A tryptophan on a loop, next to a phenylalanine, stands out in this site on an outer membrane beta-barrel protein from Sphingobacteriaceae. The binder is a 64-residue minibinder with three helices. All structures and binding effects here are model predictions, not experimental findings.

Target: MPLALILPGNFANAQKLDFLIPHTATLQYAGSIGFFSAGAGYSFFGKDKGSLDISYGFVPKAVGGPLNILAAKFAWRPFLIPVSNWGTLFPINPGMFISYHMGSNYSRFWDKNTYEKGYYWWSTALRPHISLSTEIKINAAKLLGQSKIKYISLYNEFNTNELYLISYIQNRHALRLHQIIKMGIGAKFYFQ

Starting binder: DDDLSDEDLKNIFKNVYGKDVEEATEEDAKEGLKYMDKLFDYELPSKLDFIVAKNVLKYKKKKQ

Predicted structure:
């Protein structure tokens, strides 16, 4: 009997986990989810019009950390524009994400002592965001030849959290939109 | 211009931080400004916290 037949749990676990194989991998600089973050994701709704990404981000001590961040990001990419024969532009991609700051000791300015009990029903470590991004997706065959990576994309994302947004809406005479926006840049690697 | 009237500062501080601005200290505002100096190292900036910290310092100095 082959050892694989003797260990059916390992074989069955691999088959049961096929739905967990990510469609994409992501690397991001900044954008409210850490100095550097890495994640995995899935594309939905045909032609990659929807995406869900789970990421882990880190802020080193040297730049205000240590801070560990989990994020779950959904983006809708309703438009695509072919760019010659080498790529596709997704020009306007609205999205939302929730970030969670992990750890028993983090020292972000204002977060640990900012809100009175009962002001929000959720932890100050959880922060909903809205986002808007632009992505250029490039055929990796032109760059890499035969590989598991089918496409590489570069993206820029603007985002804000719910408290900044509420503050802007309620104080529009005193605040301008650019004052509540954060920006990130990243790359995605598509395996499909 | 990043200057806020006292009423605007109080409103924005309550919106963002859930507290009265009188609960802020100069130490908190100075810490906020130090944090903002690092935003370009790991996050591209939101100016709001920086604007608030600068105006809290101005507000507290008027009360000295």
């Amino acid at each position: 009997m082959p050892l694989a037949l003797i260990l059916p749990g390992n074989f069955a676990n691999a088959q049961k986990l096929d739905f967990l194989i990510p469609h994409t991998a992501t690397l991001q600089y900044a954008g409210s989810i850490g100095f550097f973050s890495a994640g995995a994701g899935y594309s939905f709704f045909g032609k990659d019009k929807g995406s869900l990404d789970i990421s882990y981000g880190f802020v080193p001590k040297a730049v205000g950390g240590p801070l560990n961040i989990l994020a779950a990001k959904f983006a809708w990419r309703p438009f695509l524009i072919p760019v010659s024969n080498w790529g596709t532009l997704f020009p306007i991609n609205p999205g939302m994400f929730i970030s969670y700051h992990m750890g028993s000791n983090y020292s972000r300015f204002w977060d640990k002592n900012t809100y009175e009990k009962g002001y929000y029903w959720w932890s100050t470590a959880l922060r909903p965001h809205i986002s808007l991004s632009t992505e250029i997706k490039i055929n990796a065959a032109k760059l890499l030849g035969q590989s598991k990576i089918k496409y590489i994309s570069l993206y820029n994302e603007f985002n804000t959290n719910e408290l900044y947004l509420i503050s802007y809406i309620q104080n529009r005479h005193a605040l301008r939109l650019h004052q509540i926006i954060k920006m990130g840049i990243g790359a995605k690697f598509y395996f499909q | 211009d990043d200057d806020l009237s006292d009423e605007d500062l109080k409103n924005i501080f309550k919106n963002v931080y859930g507290k009265d601005v009188e609960e802020a200290t100069e130490e908190d505002a100075k810490e906020g400004l130090k944090y903002m100096d690092k935003l370009f190292d790991y996050e591209l900036p939101s100016k709001l916290d920086f604007i608030v910290a600068k105006n809290v310092l101005k507000y507290k100095k008027k009360k000295q």

Each design mutates the binder's parent sequence, the best so far, and is compared with it.

## Design 1

G18W/K19H: keep or toss, going by predicted binding? Toss; it worsens.

In the loop after the binder's first helix, G18 grazes target T114, Y115, E116 and Y119, while K19 rests on T114. The variant has no reliable pose. Tryptophan may crowd a turn suited to glycine, though histidine could share the blame.

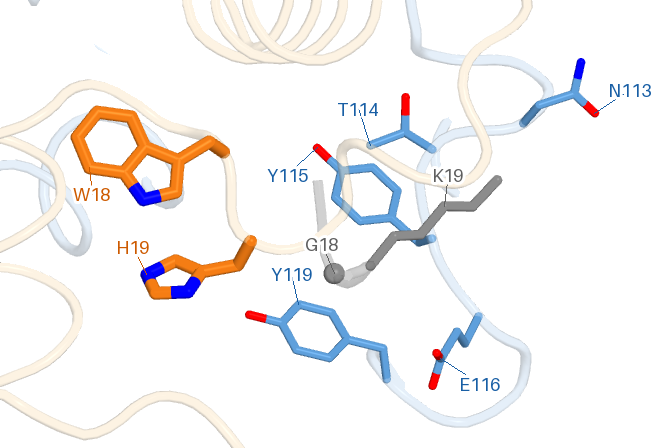
G18W/K19H overlaid on the parent's pose near target T114, Y115 and Y119, with old side chains gray, new ones orange and target residues blue. In every panel, a dashed line is a polar contact in that particular model; the discussion ignores those that don't recur across predictions.

## Design 2

Claim: N15S/L48I and the parent sequence are predicted to bind about equally. True or false? True, so the parent stays.

In the first helix, serine gives up N15's hydrogen bonds to target Q170 and N171 but makes one to S167. In the third, isoleucine preserves L48's packing on target Y164 and L175 and its backbone hydrogen bond with Q179, and adds I180. Gains and losses may cancel.

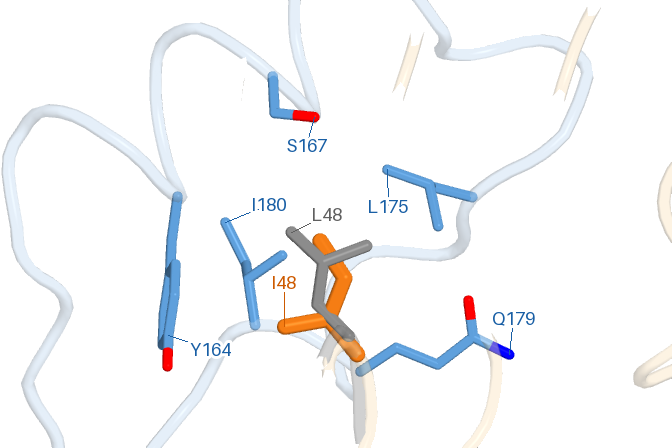
L48I among target Y164, L175, Q179 and I180.

## Design 3

Which direction does predicted affinity move with N15D/K19Y? Sharply downward.

No dependable pose emerges. Aspartate puts a charge where N15 bonds to target Q170 and N171, and its side chain cannot donate hydrogen bonds. Tyrosine replaces the flexible lysine lying on target T114. Either could be responsible.

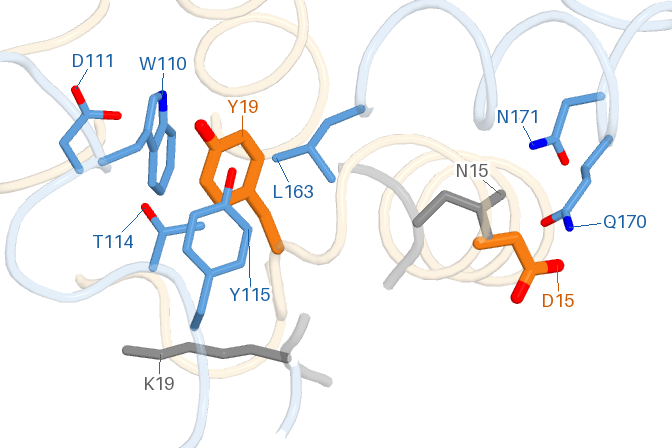
N15D/K19Y overlaid on the parent's pose near target T114, Q170 and N171.

## Design 4

V16L/K47S: keep or toss, as modelled? Keep; binding improves, making this the parent sequence.

In the first helix, V16 touches target Y164 and makes a backbone hydrogen bond to Y115. The longer leucine reaches both L163 and Y164, plausibly covering this hydrophobic patch better. Loop residue 47 now only brushes target Q179, which gains a hydrogen bond from binder D2. The pose also shifts, so credit is hard to assign.

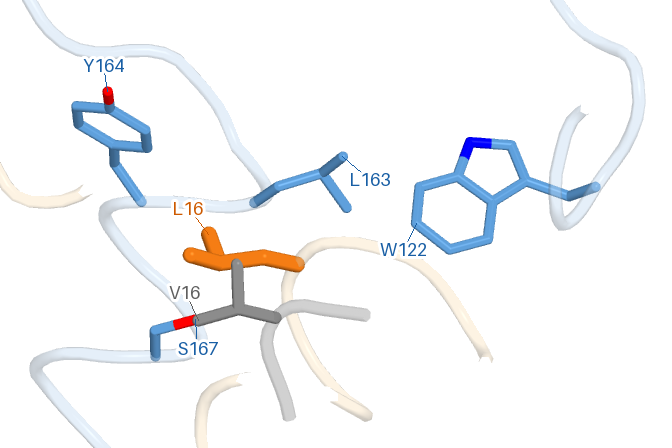
V16L beside target L163 and Y164.

## Design 5

Claim: E31Y/L44V should bind about as well as the parent sequence. True or false? False; it is predicted to bind worse.

E31, in the second helix, has no steady target contact, whereas tyrosine packs on target F109 and hydrogen-bonds to the G64 backbone. However, shortening loop residue L44 removes its light touch on target I181, and binder D2 loses its bond to Q179. New contacts alone do not guarantee a gain.

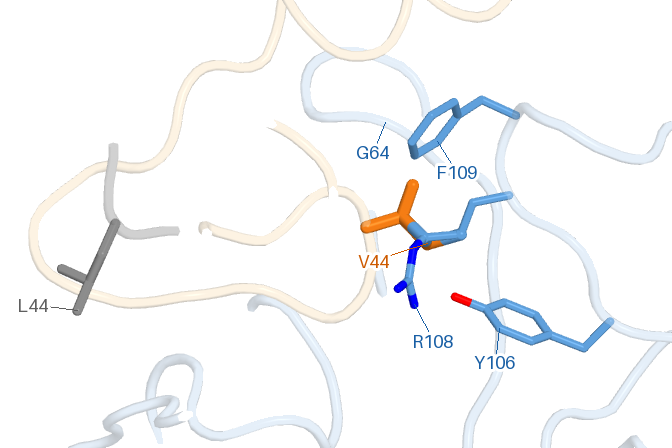
L44V with the old binder overlaid on the new pose, showing target G64, Y106, R108 and F109.

## Design 6

Where does predicted affinity go with F40L/A53G? Far downward.

Loop residue F40 only skims target Y29, and A53 in the third helix packs on target F109. The variant cannot be placed with confidence. Glycine removes a methyl group and tends to loosen helices, while the lost ring may have supported the binder's loop.

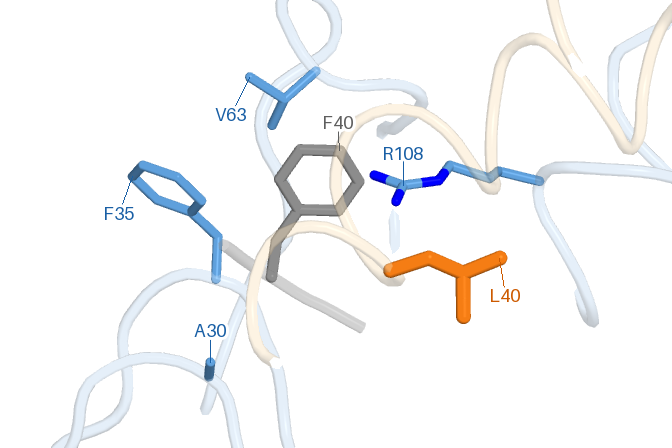
F40L overlaid on the parent's pose near target A30, F35 and V63.

## Design 7

D8P/G32I: keep or toss, by the computed result? Keep; binding improves, and both mutations carry forward.

G32 in the second helix hardly reaches target F109, but isoleucine packs on both F109 and W110, a natural match for a branched hydrocarbon. In the first helix, proline abandons D8's hydrogen bond to target H173 while staying on A174. Binder L4 joins it there, and binder N11 bonds to target Q170 and N171. Either mutation, or both, may supply the gain.

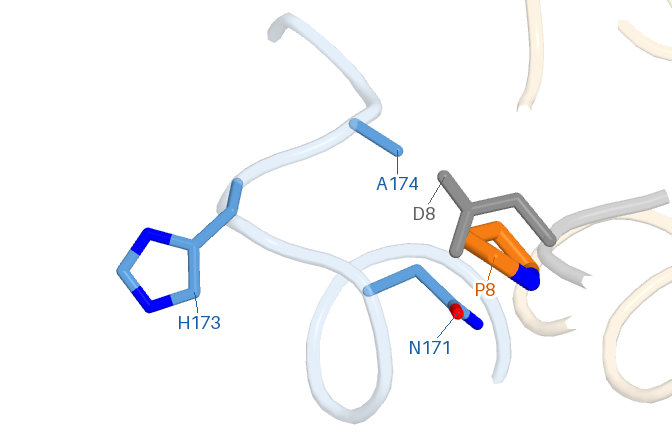
D8P near target N171, H173 and A174.

## Design 8

Claim: E43W/L48I matches the parent sequence in predicted binding. True or false? True, roughly, and the parent stays.

Loop residue E43 forms a salt bridge with target K182, which tryptophan scarcely touches. I48 again adds target I180 to leucine's contacts. The salt bridge seems dispensable, unless isoleucine offsets its loss.

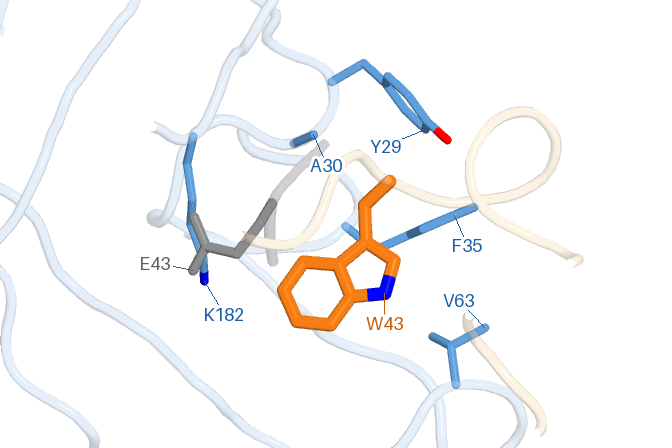
E43W near target Y29, A30 and K182, with the old binder overlaid on the new pose.

## Design 9

Which way does modelled affinity move with L39P/Y42F? Upward, so this becomes the parent sequence.

Both positions lie in the loop between the second and third helices. Y42 makes a backbone hydrogen bond to target K182; phenylalanine instead packs on Y29, M183 and I185 of the target's strands. Shedding the hydroxyl probably suits that greasy surface. Position 39 has no steady target contact before or after, though proline may help by stiffening the loop.

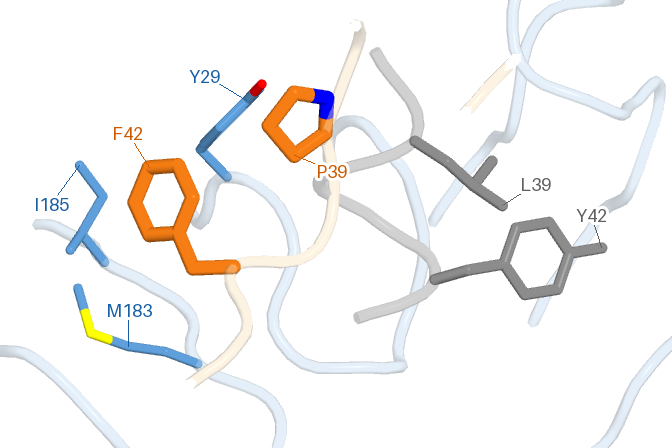
L39P/Y42F with target Y29, M183 and I185, and the old binder overlaid on the new pose.

## Design 10

F13R/F40Y: keep or toss, on predicted binding? Toss; it worsens greatly.

F13 in the first helix lies against target W110, and F40 now packs on target V63. The variant finds no convincing pose. Both mutations bring polar groups to hydrophobic contacts, which may explain the drop, but their effects cannot be separated.

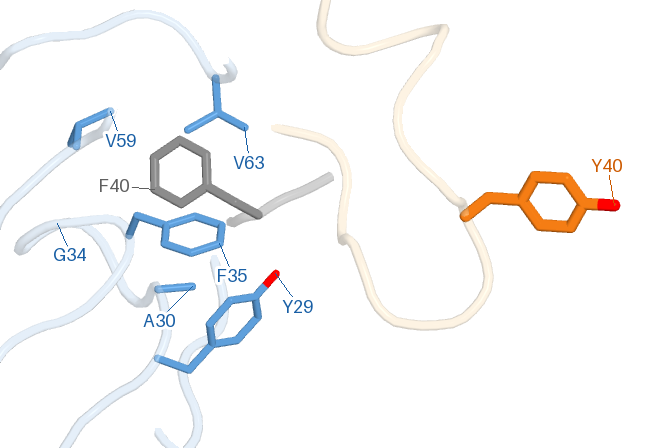
F40Y overlaid on the parent's pose near target Y29, F35 and V63.

## Design 11

Claim: I12K/Y17R and the parent sequence are expected to bind about equally. True or false? False; the variant is predicted to bind far worse.

In the first helix, I12 nestles against target S167, N171 and L175, while Y17 packs on and hydrogen-bonds to target W110. The variant's placement is uncertain. Burying two positive charges in place of these side chains is probably costly.

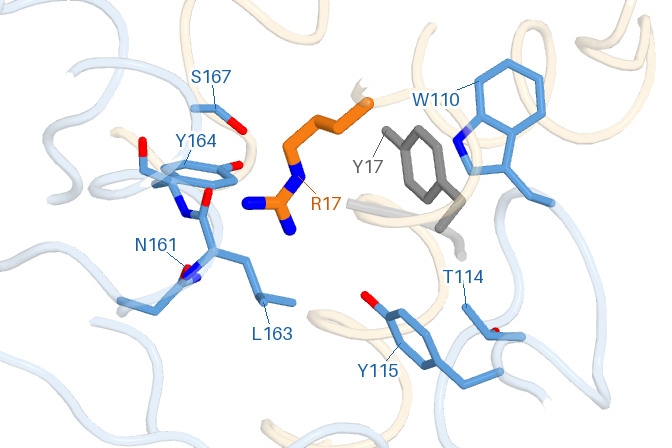
Y17R overlaid on the parent's pose near target W110, T114 and Y115.

## Design 12

Which direction does computed affinity take with L16A/F42M? Steeply downward.

Alanine retains target Y164 but loses leucine's contact with L163. Methionine merely grazes target Y29, A30, K182 and M183, where phenylalanine packed on Y29, M183 and I185. The pose shifts, and new contacts from binder E43 and S47 do not rescue it. Thinning two hydrophobic contacts at once is the likely cause.

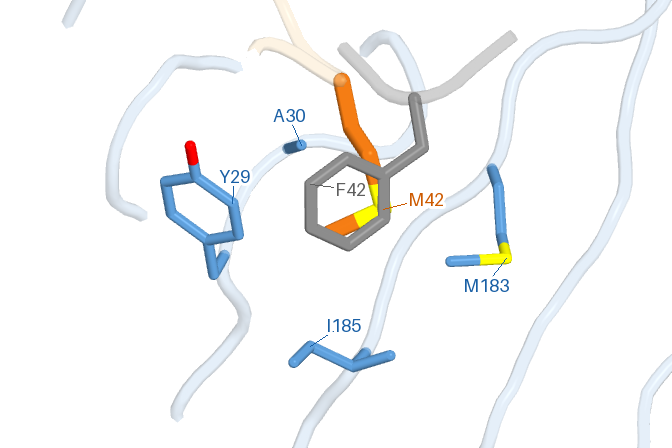
F42M near target Y29, M183 and I185.

## Design 13

G18S/I51M: keep or toss, according to the prediction? Toss; binding worsens.

Serine loses G18's faint contacts with target Y115 and Y119. In the third helix, methionine keeps I51's packing on target Q179 and adds L175, while binder Y35 leaves target F109. Both replacements of G18 accompany a decline, suggesting that the turn prefers glycine, but neither is tested alone.

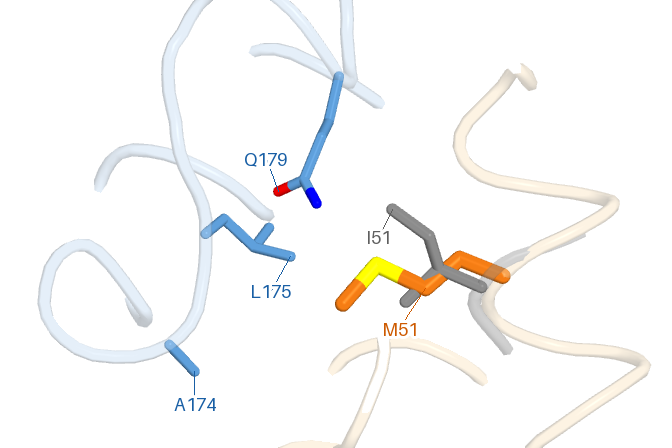
I51M beside target A174, L175 and Q179.

## Design 14

Claim: L44G/S46A binds about like the parent sequence in the model. True or false? True, and the parent is retained.

These loop residues start with only marginal contacts, L44 with target I181 and S46 with target H178 and Q179. Glycine makes a backbone hydrogen bond to K182, and alanine packs on Y164 and K182. The contacts do not explain why no gain follows.

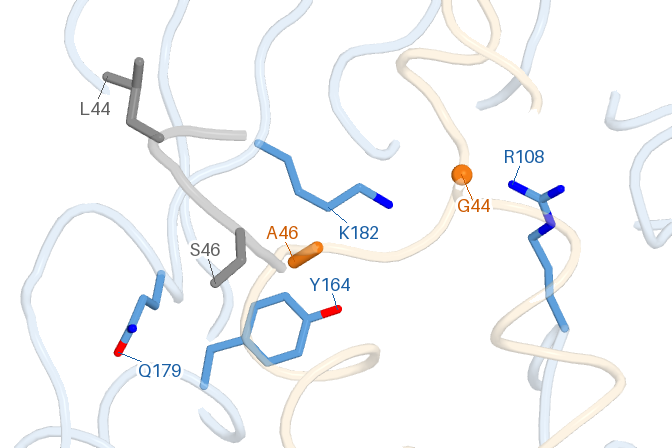
L44G/S46A near target Y164, Q179 and K182, with the old binder overlaid on the new pose.

## Design 15

Where does predicted affinity move with F13W/S46D? Essentially nowhere, so the parent stays.

Aspartate turns S46's slight contacts into hydrogen bonds with target H178 and, through the backbone, Q179. Tryptophan loses F13's packing on target W110, as do binder A24 and A29. Polar gains may balance lost packing.

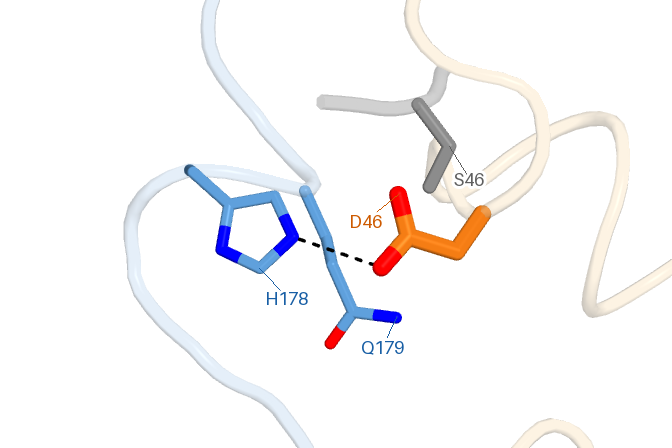
S46D beside target H178 and Q179.

## What this target wants

The best design overall is design 9, which combines V16L/K47S, D8P/G32I and L39P/Y42F. It is predicted to bind far better than the starting binder, with a confidently modelled interface.

Final binder: DDDLSDEPLKNIFKNLYGKDVEEATEEDAKEILKYMDKPFDFELPSSLDFIVAKNVLKYKKKKQ

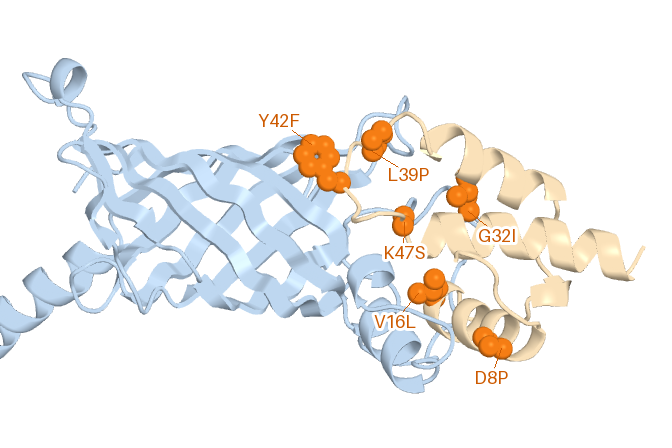
The final complex, with the target pale blue, the binder pale orange and side chains that differ from the start as orange spheres.

The predictions favor hydrophobic coverage of three target patches, although paired mutations leave individual contributions uncertain. The F109/W110 loop takes aromatic residues at binder positions 13 and 17 and isoleucine at 32. The surface formed by target L163, Y164 and L175 takes sizeable aliphatic side chains: isoleucine at 12, leucine at 16, and leucine or isoleucine at 48. The strand patch of target Y29, M183 and I185 takes phenylalanine at 42, with binder F40 on target V63 nearby.

Hydrogen bonds complete the modelled interface: neutral binder N11 and N15 meet target S167, Q170 and N171, binder D49 meets Y164, and the backbone of 48 meets Q179. Binder positions 43 and 46 appear more forgiving.

The predictions argue against charges at binder positions 12, 13, 15 and 17, against shrinking L16 or A53, and against replacing G18, F40 or F42. Extra contacts at the edges seem to count for less than keeping the hydrophobic patches covered.